Client: The target is the cell division protein FtsZ C-terminal domain-containing protein from Arcobacteraceae: MNENIIVDDADYKTILSKGGRVERFSGSFHNNDSEESVLKPIMNDLKYAKGLLVKFTLSNEDLSLGDIEKFMIKINEITNKDAAIIFGVYYEDLKAGTFKCDILISGLPEN

The starting minibinder is: MESSVKIEKVEVDGEPTYRVTLKSDKKEMELVVPVSKARMEPRSLKDGEVRQFNARSDDGSHVSVLAKNGSYLAMITKNGERFLVVLRKVN

The predicted pose of the binder on its target:
């Protein structure tokens, strides 16, 4: 099985090595969803994170970088300035006009 | 003055190495990484295919690059500083 692995185990190790509390965010969205509505559940976590691993899964049939650009711009704006951010994009046979987003968030303060 | 994302393969002391340079109108940041620590999706950009590049250095610095149809989205984290460049193709 020969799959393209753009974000690998070492990238996960880098992000997890930031220590602290770890959270995961996962969801399926429409391309027209605002970045605010997509990111609202984790907006506070992003402000305190020390590491993010951001994975987008896009439809093979759709694609401008515009949808990815707006989300990465917003993530970059609200995320703790010192945090490391690694991102990658994957493709699946998704319904056109939809995408998945998965974010691993590390280095959070304990509750 | 123009924004740019550049990935160059060079040789440093006999080692194949990538030099990645991100530039905006206000800032420039460079990361040098061994080819062995980099991953690239080997796709042509012809016909709208996406190309990706991820690499890390031993000091914990990292670069992610996504390119499609002459447009780029790239980010370096280095020395506790983060730098994002967005370069859109003019149509």
């Amino acid at each position: 099985m020969n799959e393209n692995i753009i974000v690998d185990d070492a990238d996960y190790k880098t992000i997890l090595s930031k220590g602290g509390r770890v959270e995961r965010f996962s969801g399926s969205f429409h391309n027209n969803d605002s970045e605010e509505s997509v990111l609202k559940p984790i907006m506070n976590d992003l402000k305190y994170a020390k590491g993010l691993l951001v994975k987008f899964t896009l439809s093979n049939e759709d694609l401008s970088l515009g949808d990815i650009e707006k989300f990465m711009i917003k993530i970059n704006e609200i995320t703790n300035k010192d945090a490391a951010i690694i991102f990658g994009v994957y493709y699946e046979d998704l319904k056109a006009g939809t995408f998945k987003c998965d974010i691993l968030i590390s280095g959070l303060p304990e509750n | 003055m123009e924004s740019s994302v550049k990935i160059e393969k060079v040789e440093v002391d006999g080692e194949p190495t990538y030099r990645v340079t991100l530039k905006s109108d206000k800032k420039e940041m460079e990361l040098v990484v061994p080819v062995s620590k980099a991953r690239m999706e080997p796709r042509s950009l012809k016909d709208g295919e996406v190309r990706q590049f991820n690499a890390r250095s031993d000091d914990g610095s990292h670069v992610s690059v996504l390119a499609k149809n002459g447009s780029y989205l790239a980010m370096i984290t280095k020395n506790g500083e983060r730098f994002l460049v967005v370069l859109r193709k003019v149509n």

Consultant: All structures and changes in binding discussed here are computed, and none is confirmed by measurement.

Client: The first step mutates the binder with V33A/T77N/R88K. V33 has no stable contact, T77 rests against target A84, and R88 forms a salt bridge with target E69. What happens?

Consultant: Predicted affinity increases, and this becomes the parent. K88 keeps the salt bridge, while N77 stays against A84 and adds a hydrogen bond to the target's I85 backbone. That bond plausibly helps, though no mutation is tested alone.

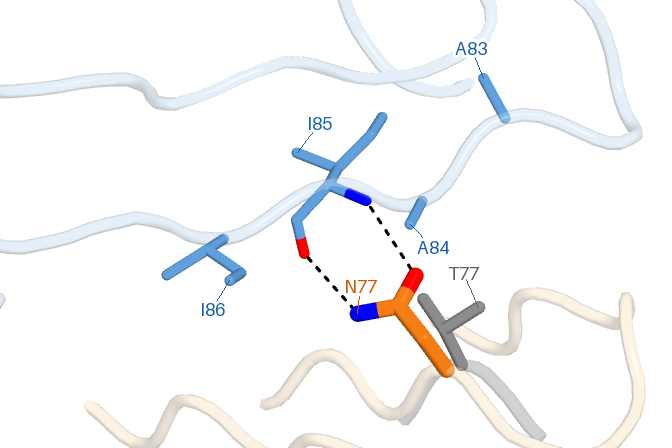
T77N beside target A83 to I86, with the old side chain gray, the new one orange and target residues blue. Dashes in these pictures mark polar contacts in a single prediction; the text goes by what most predictions agree on, which may be fewer bonds.

Client: What about R39E/R43M? R39 lies against target I6 and pairs with D8; R43 hydrogen-bonds to target N60 and touches Y91.

Consultant: Predicted affinity decreases sharply. Neither replacement holds a contact. A glutamate is probably unwelcome near the acidic D8, although losing R43 may contribute.

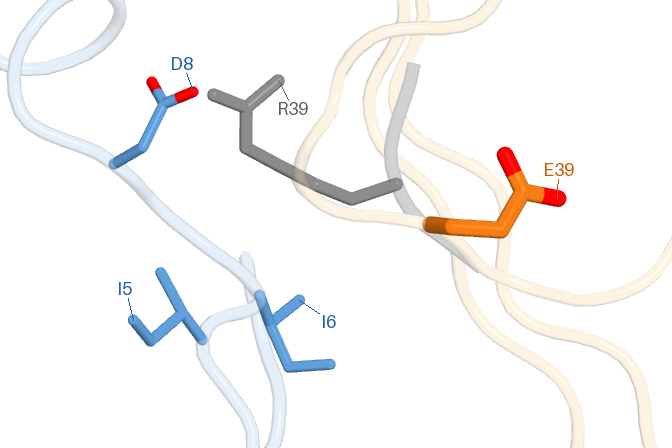
R39E with target I5, I6 and D8.

Client: And R39M/E41A? R39 is again the partner of target D8, while E41 only grazes target I6 and V89.

Consultant: Predicted affinity decreases. Both new residues touch target I6, and M39 also reaches I5, but the salt bridge is gone. Nonpolar contact seems a poor substitute for that charge pair.

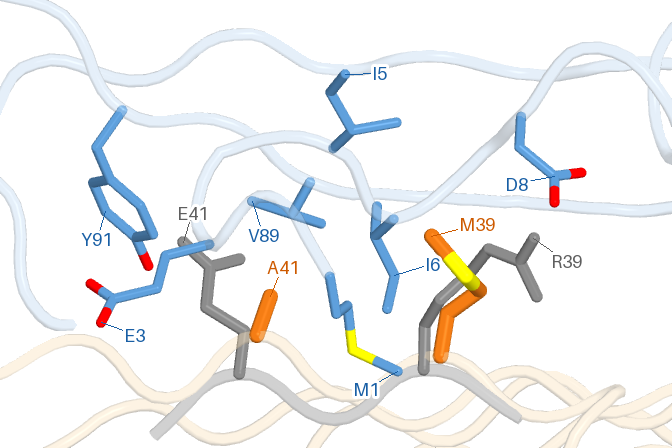
R39M/E41A with target residues including I5, I6 and D8.

Client: Next is F53L/S71Y. F53 brushes target I6, and S71 brushes target L65 and E69.

Consultant: There is a large decrease in predicted affinity. L53 makes no contact. Y71 meets target L65 and G66, but binder L66 loses target F87 and binder L73 loses target E69. The ring may displace these neighbors.

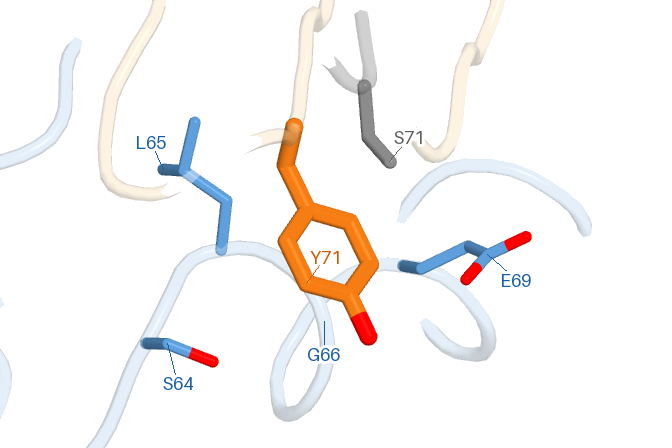
S71Y with target S64, L65, G66 and E69.

Client: How does F53I/L73W fare? F53 is marginal at the interface, while L73 nestles among target I68, E69, M72 and F87.

Consultant: Predicted affinity decreases greatly, and no reliable binding arrangement emerges. Tryptophan may be too big for the space between the target's helix and strand, though F53I could share the blame.

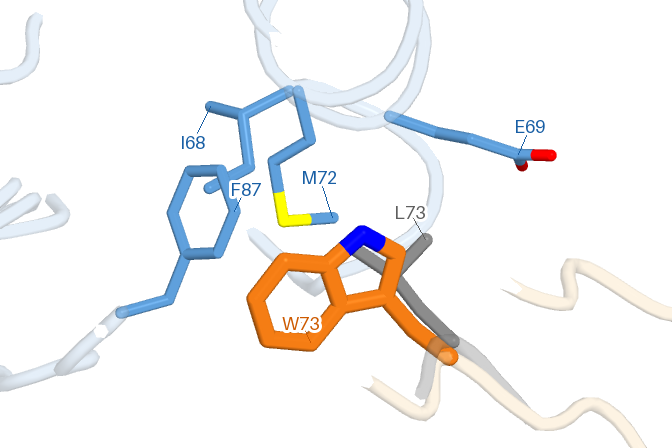
L73W with target I68, E69, M72 and F87.

Client: Suppose F53I/N77I instead? N77 touches target A84 and bonds to the I85 backbone.

Consultant: Predicted affinity decreases. I53 still skims target I6 and I77 keeps A84, but its side chain cannot hydrogen-bond, which may explain the loss. Since F53I here permits a bound model, tryptophan looks the likelier disruption in the previous step.

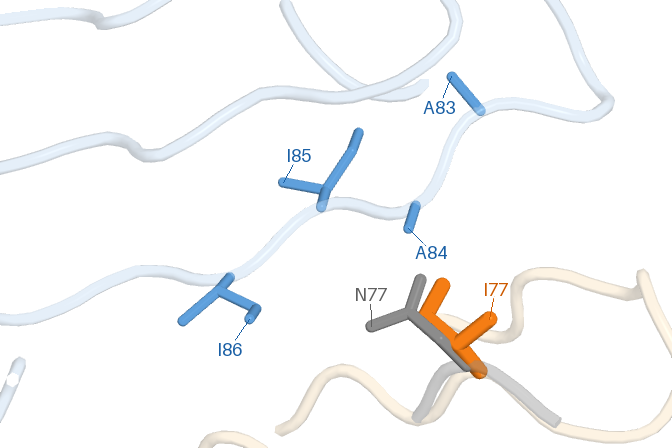
N77I with target A83 to I86.

Client: What of Q52F/G80R/V86H? Q52 contacts target I6 and V89, bonding to the V89 backbone. G80 grazes target K81 and D82, and V86 sits against target E69 and I73.

Consultant: The decrease in predicted affinity is steep. F52 retains only I6, R80 remains peripheral, and H86 adds a hydrogen bond to E69. Losing the backbone bond is a plausible cause, but the three effects cannot be separated.

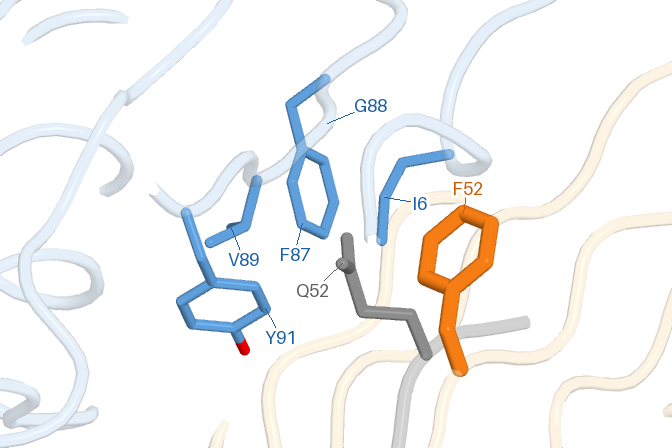
Q52F with target I6, F87, G88, V89 and Y91.

Client: Then N54F/K68Y/M75N. N54 and K68 bond to the backbones of target I6 and L63, respectively, and M75 lies across target N76, I85 and F87.

Consultant: Predicted affinity decreases substantially. Both rings make contact, F54 with target I6 and Y68 with target L65, but the backbone bonds disappear. N75 bonds to the I85 backbone while covering less surface. Polar and nonpolar groups appear misplaced.

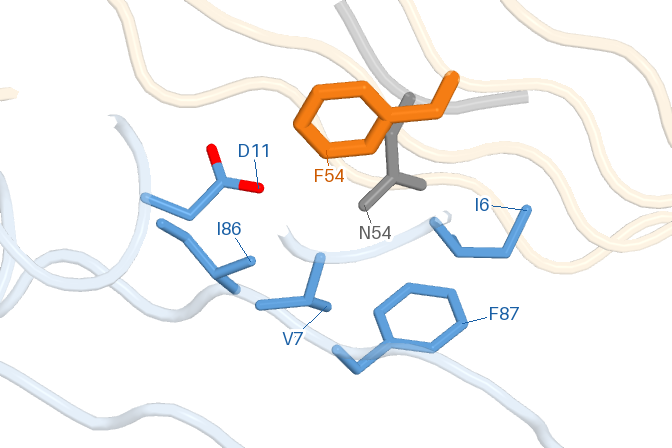
N54F with target I6, V7, D11, I86 and F87.

Client: What does L45R/Q52R do? L45 leans on target L63 and Y91, and Q52 holds target I6 and V89.

Consultant: It decreases predicted affinity. R52 bonds to the backbones of target E3, N4 and V89, yet R45 loses its contacts and binder R43 leaves Y91. The extra bonds apparently cannot repay the lost packing.

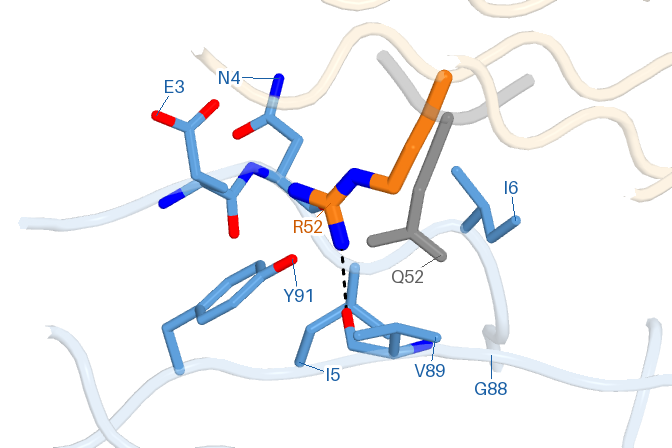
Q52R with target residues including E3, N4, I6 and V89.

Client: And M40I/R51M? M40 has only a glancing contact with target I6, and R51 has none.

Consultant: Predicted affinity increases, giving a new parent. Neither replacement engages the target. Binder E41 gains a hydrogen bond to target N4, but it also does so with F53I/N77I, so the contacts leave the gain largely unexplained.

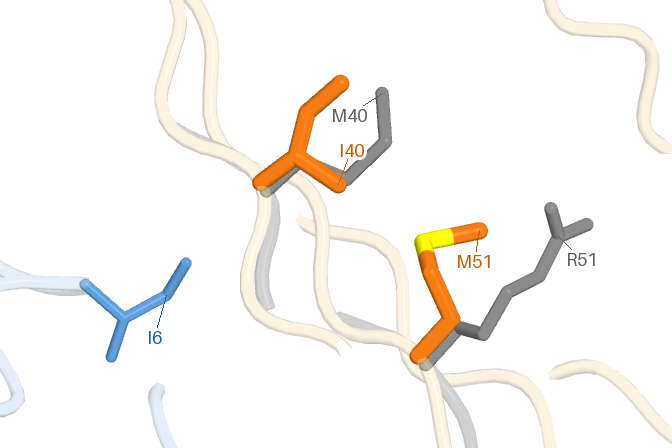
M40I/R51M with target I6.

Client: Next comes V50H/M75T. V50 skims target Y91, and M75 spans target N76, I85 and F87.

Consultant: Here predicted affinity decreases. H50 touches target L63 and bonds to Y91. T75, like asparagine earlier, bonds to the I85 backbone and keeps F87 but loses N76. Methionine's long nonpolar reach may matter more than an added bond.

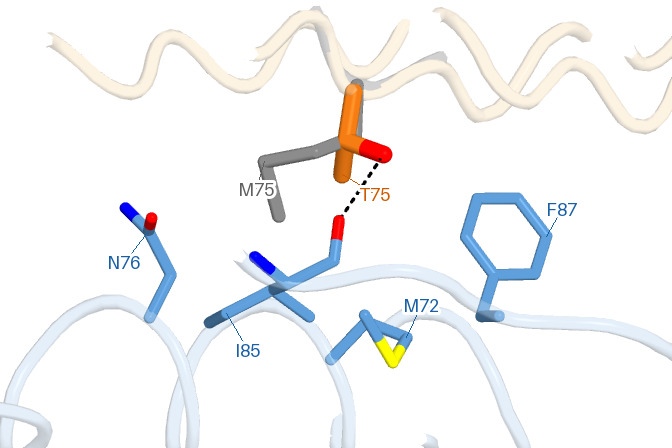
M75T with target M72, N76, I85 and F87.

Client: What about M75G/R82F? Alongside M75's packing, R82 bonds to the backbones of target N76, T79, N80 and A83.

Consultant: Predicted affinity decreases heavily, with no dependable model of the complex. Glycine removes the packing side chain, and phenylalanine cannot donate hydrogen bonds where the target's helix ends. Either might be enough.

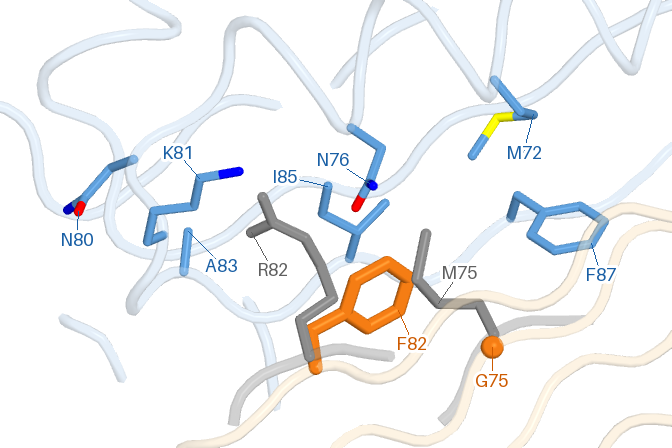
R82F/M75G, laid onto the parent's pose, with target residues including N76, N80, A83 and F87.

Client: How about P42L/I76L? Neither binder residue has a lasting target contact.

Consultant: An increase in predicted affinity makes this the parent. Neither leucine contacts the target, and the interface offers no explanation: binder L45 even loses target Y91. Removing proline may favor the binder's strand, but that is conjecture.

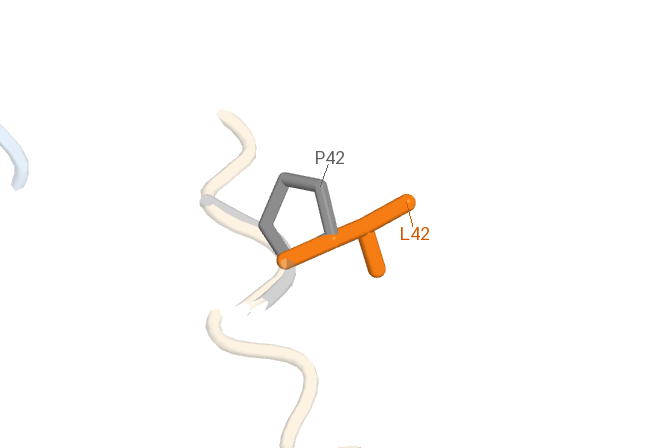
P42L, with no target residue close enough to draw.

Client: And T17S/E81K, where neither old residue holds on to the target?

Consultant: Predicted affinity is essentially unchanged, so the parent stays. Neither new residue makes contact, which probably explains why even a charge reversal is tolerated.

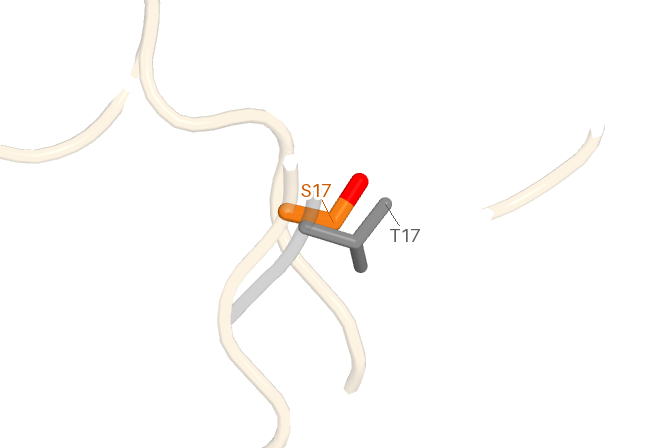
T17S, with no target residue near enough to show.

Client: Now R43W/L73Y/N77L. R43 touches target Y91, L73 sits among target I68, E69, M72 and F87, and N77 bonds to the target's I85 backbone.

Consultant: Predicted affinity decreases markedly. W43 adds target N4, but Y73 loses I68 and F87, and L77 loses the bond. This fits earlier hints that position 73 dislikes large rings and 77 prefers a polar group.

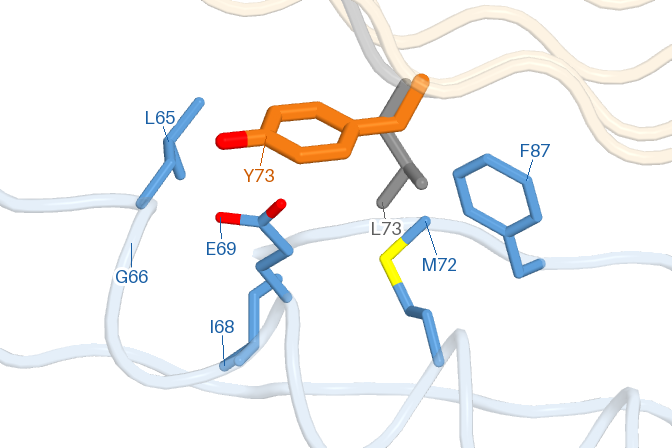
L73Y with target residues including I68, E69, M72 and F87.

Client: What happens with S64W/R82I? S64 touches target F87 and bonds to its backbone, while R82 grips the backbone around target N76 to A83.

Consultant: Predicted affinity decreases drastically, and the binder's placement becomes uncertain. Tryptophan probably crowds the target strand, and isoleucine cannot replace arginine's bonds. Both R82 replacements lose a clear pose, though each has a companion mutation.

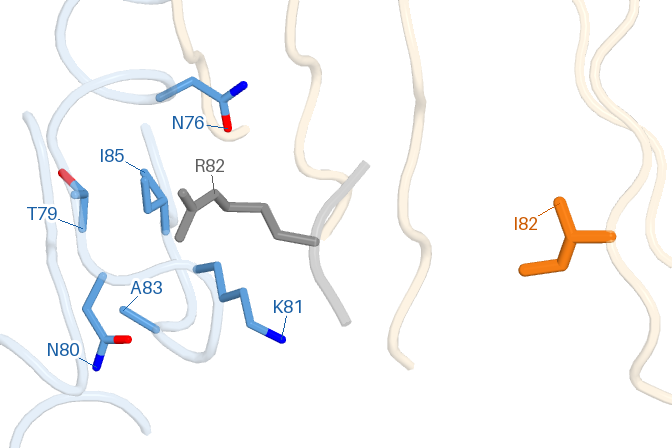
R82I, laid onto the parent's pose, with target N76, T79, N80, K81, A83 and I85.

Client: And L66Q/K88E? L66 contacts target L65, I68, F87 and V89, and K88 pairs with target E69.

Consultant: The result is a large decrease in predicted affinity. Q66 bonds to target Y91 and the V89 backbone but abandons I68 and F87, while E88 faces E69 with like charge. Poorer hydrophobic packing and repulsion probably both count.

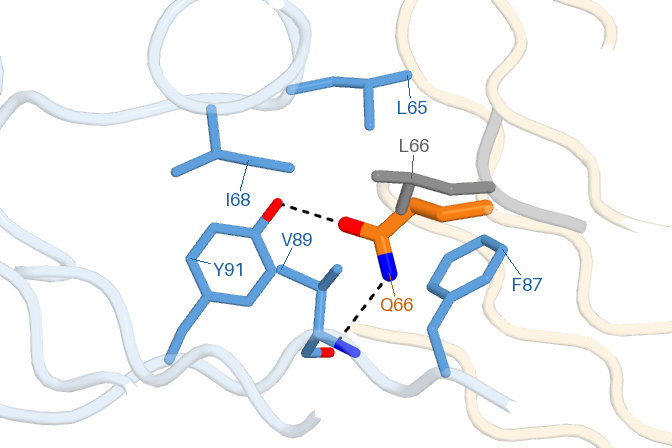
L66Q with target L65, I68, F87, V89 and Y91.

Client: What about L42K/Y72S? L42 has no contact, and Y72 just brushes target L65.

Consultant: Predicted affinity holds about level, and the parent is kept. K42 makes no contact and S72 only skims target L65 and E69, so neither seems to carry the interface.

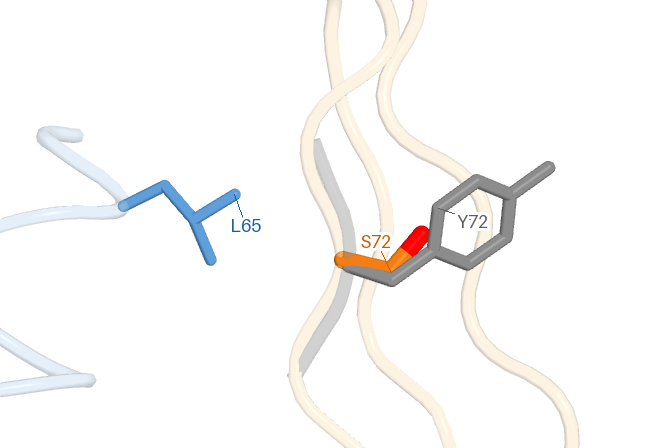
Y72S with target L65.

Client: Which design comes out best, and what does this target want?

Consultant: The best carries V33A/M40I/P42L/R51M/I76L/T77N/R88K, with predicted affinity far above the start and a confidently modelled interface: MESSVKIEKVEVDGEPTYRVTLKSDKKEMELVAPVSKARIELRSLKDGEVMQFNARSDDGSHVSVLAKNGSYLAMLNKNGERFLVVLKKVN

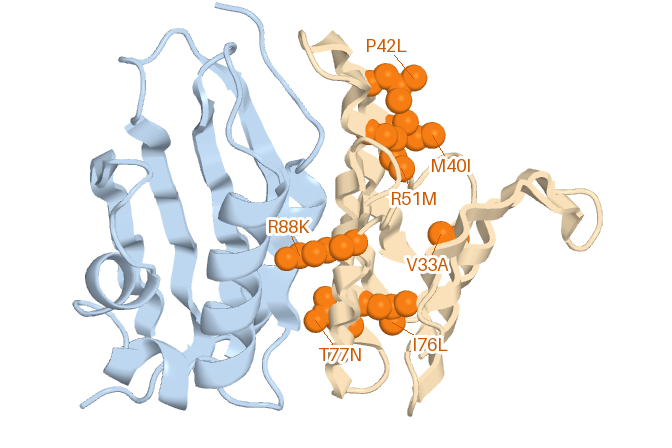
The final complex, with the target pale blue, the binder pale orange and side chains differing from the start as orange spheres.

Consultant: The predictions favor a nonpolar center, with binder L66, L73 and M75 covering target F87 and nearby helix residues. They favor polar side chains reaching the target's backbone: Q52 to V89, a small S64 to F87, N77 to I85, and R82 to the helix end and following loop. Positive charges suit the acidic edges, with binder R39 and R56 near target D8 and D11, and K88 at target E69.

They disfavor acids at binder positions 39 and 88, bulky rings at 64 and 73, polar replacements at 66 and 75, and giving up backbone bonds for nonpolar bulk. Changes outside the interface can also help. Because every step combines mutations, each preference for a single position remains an inference.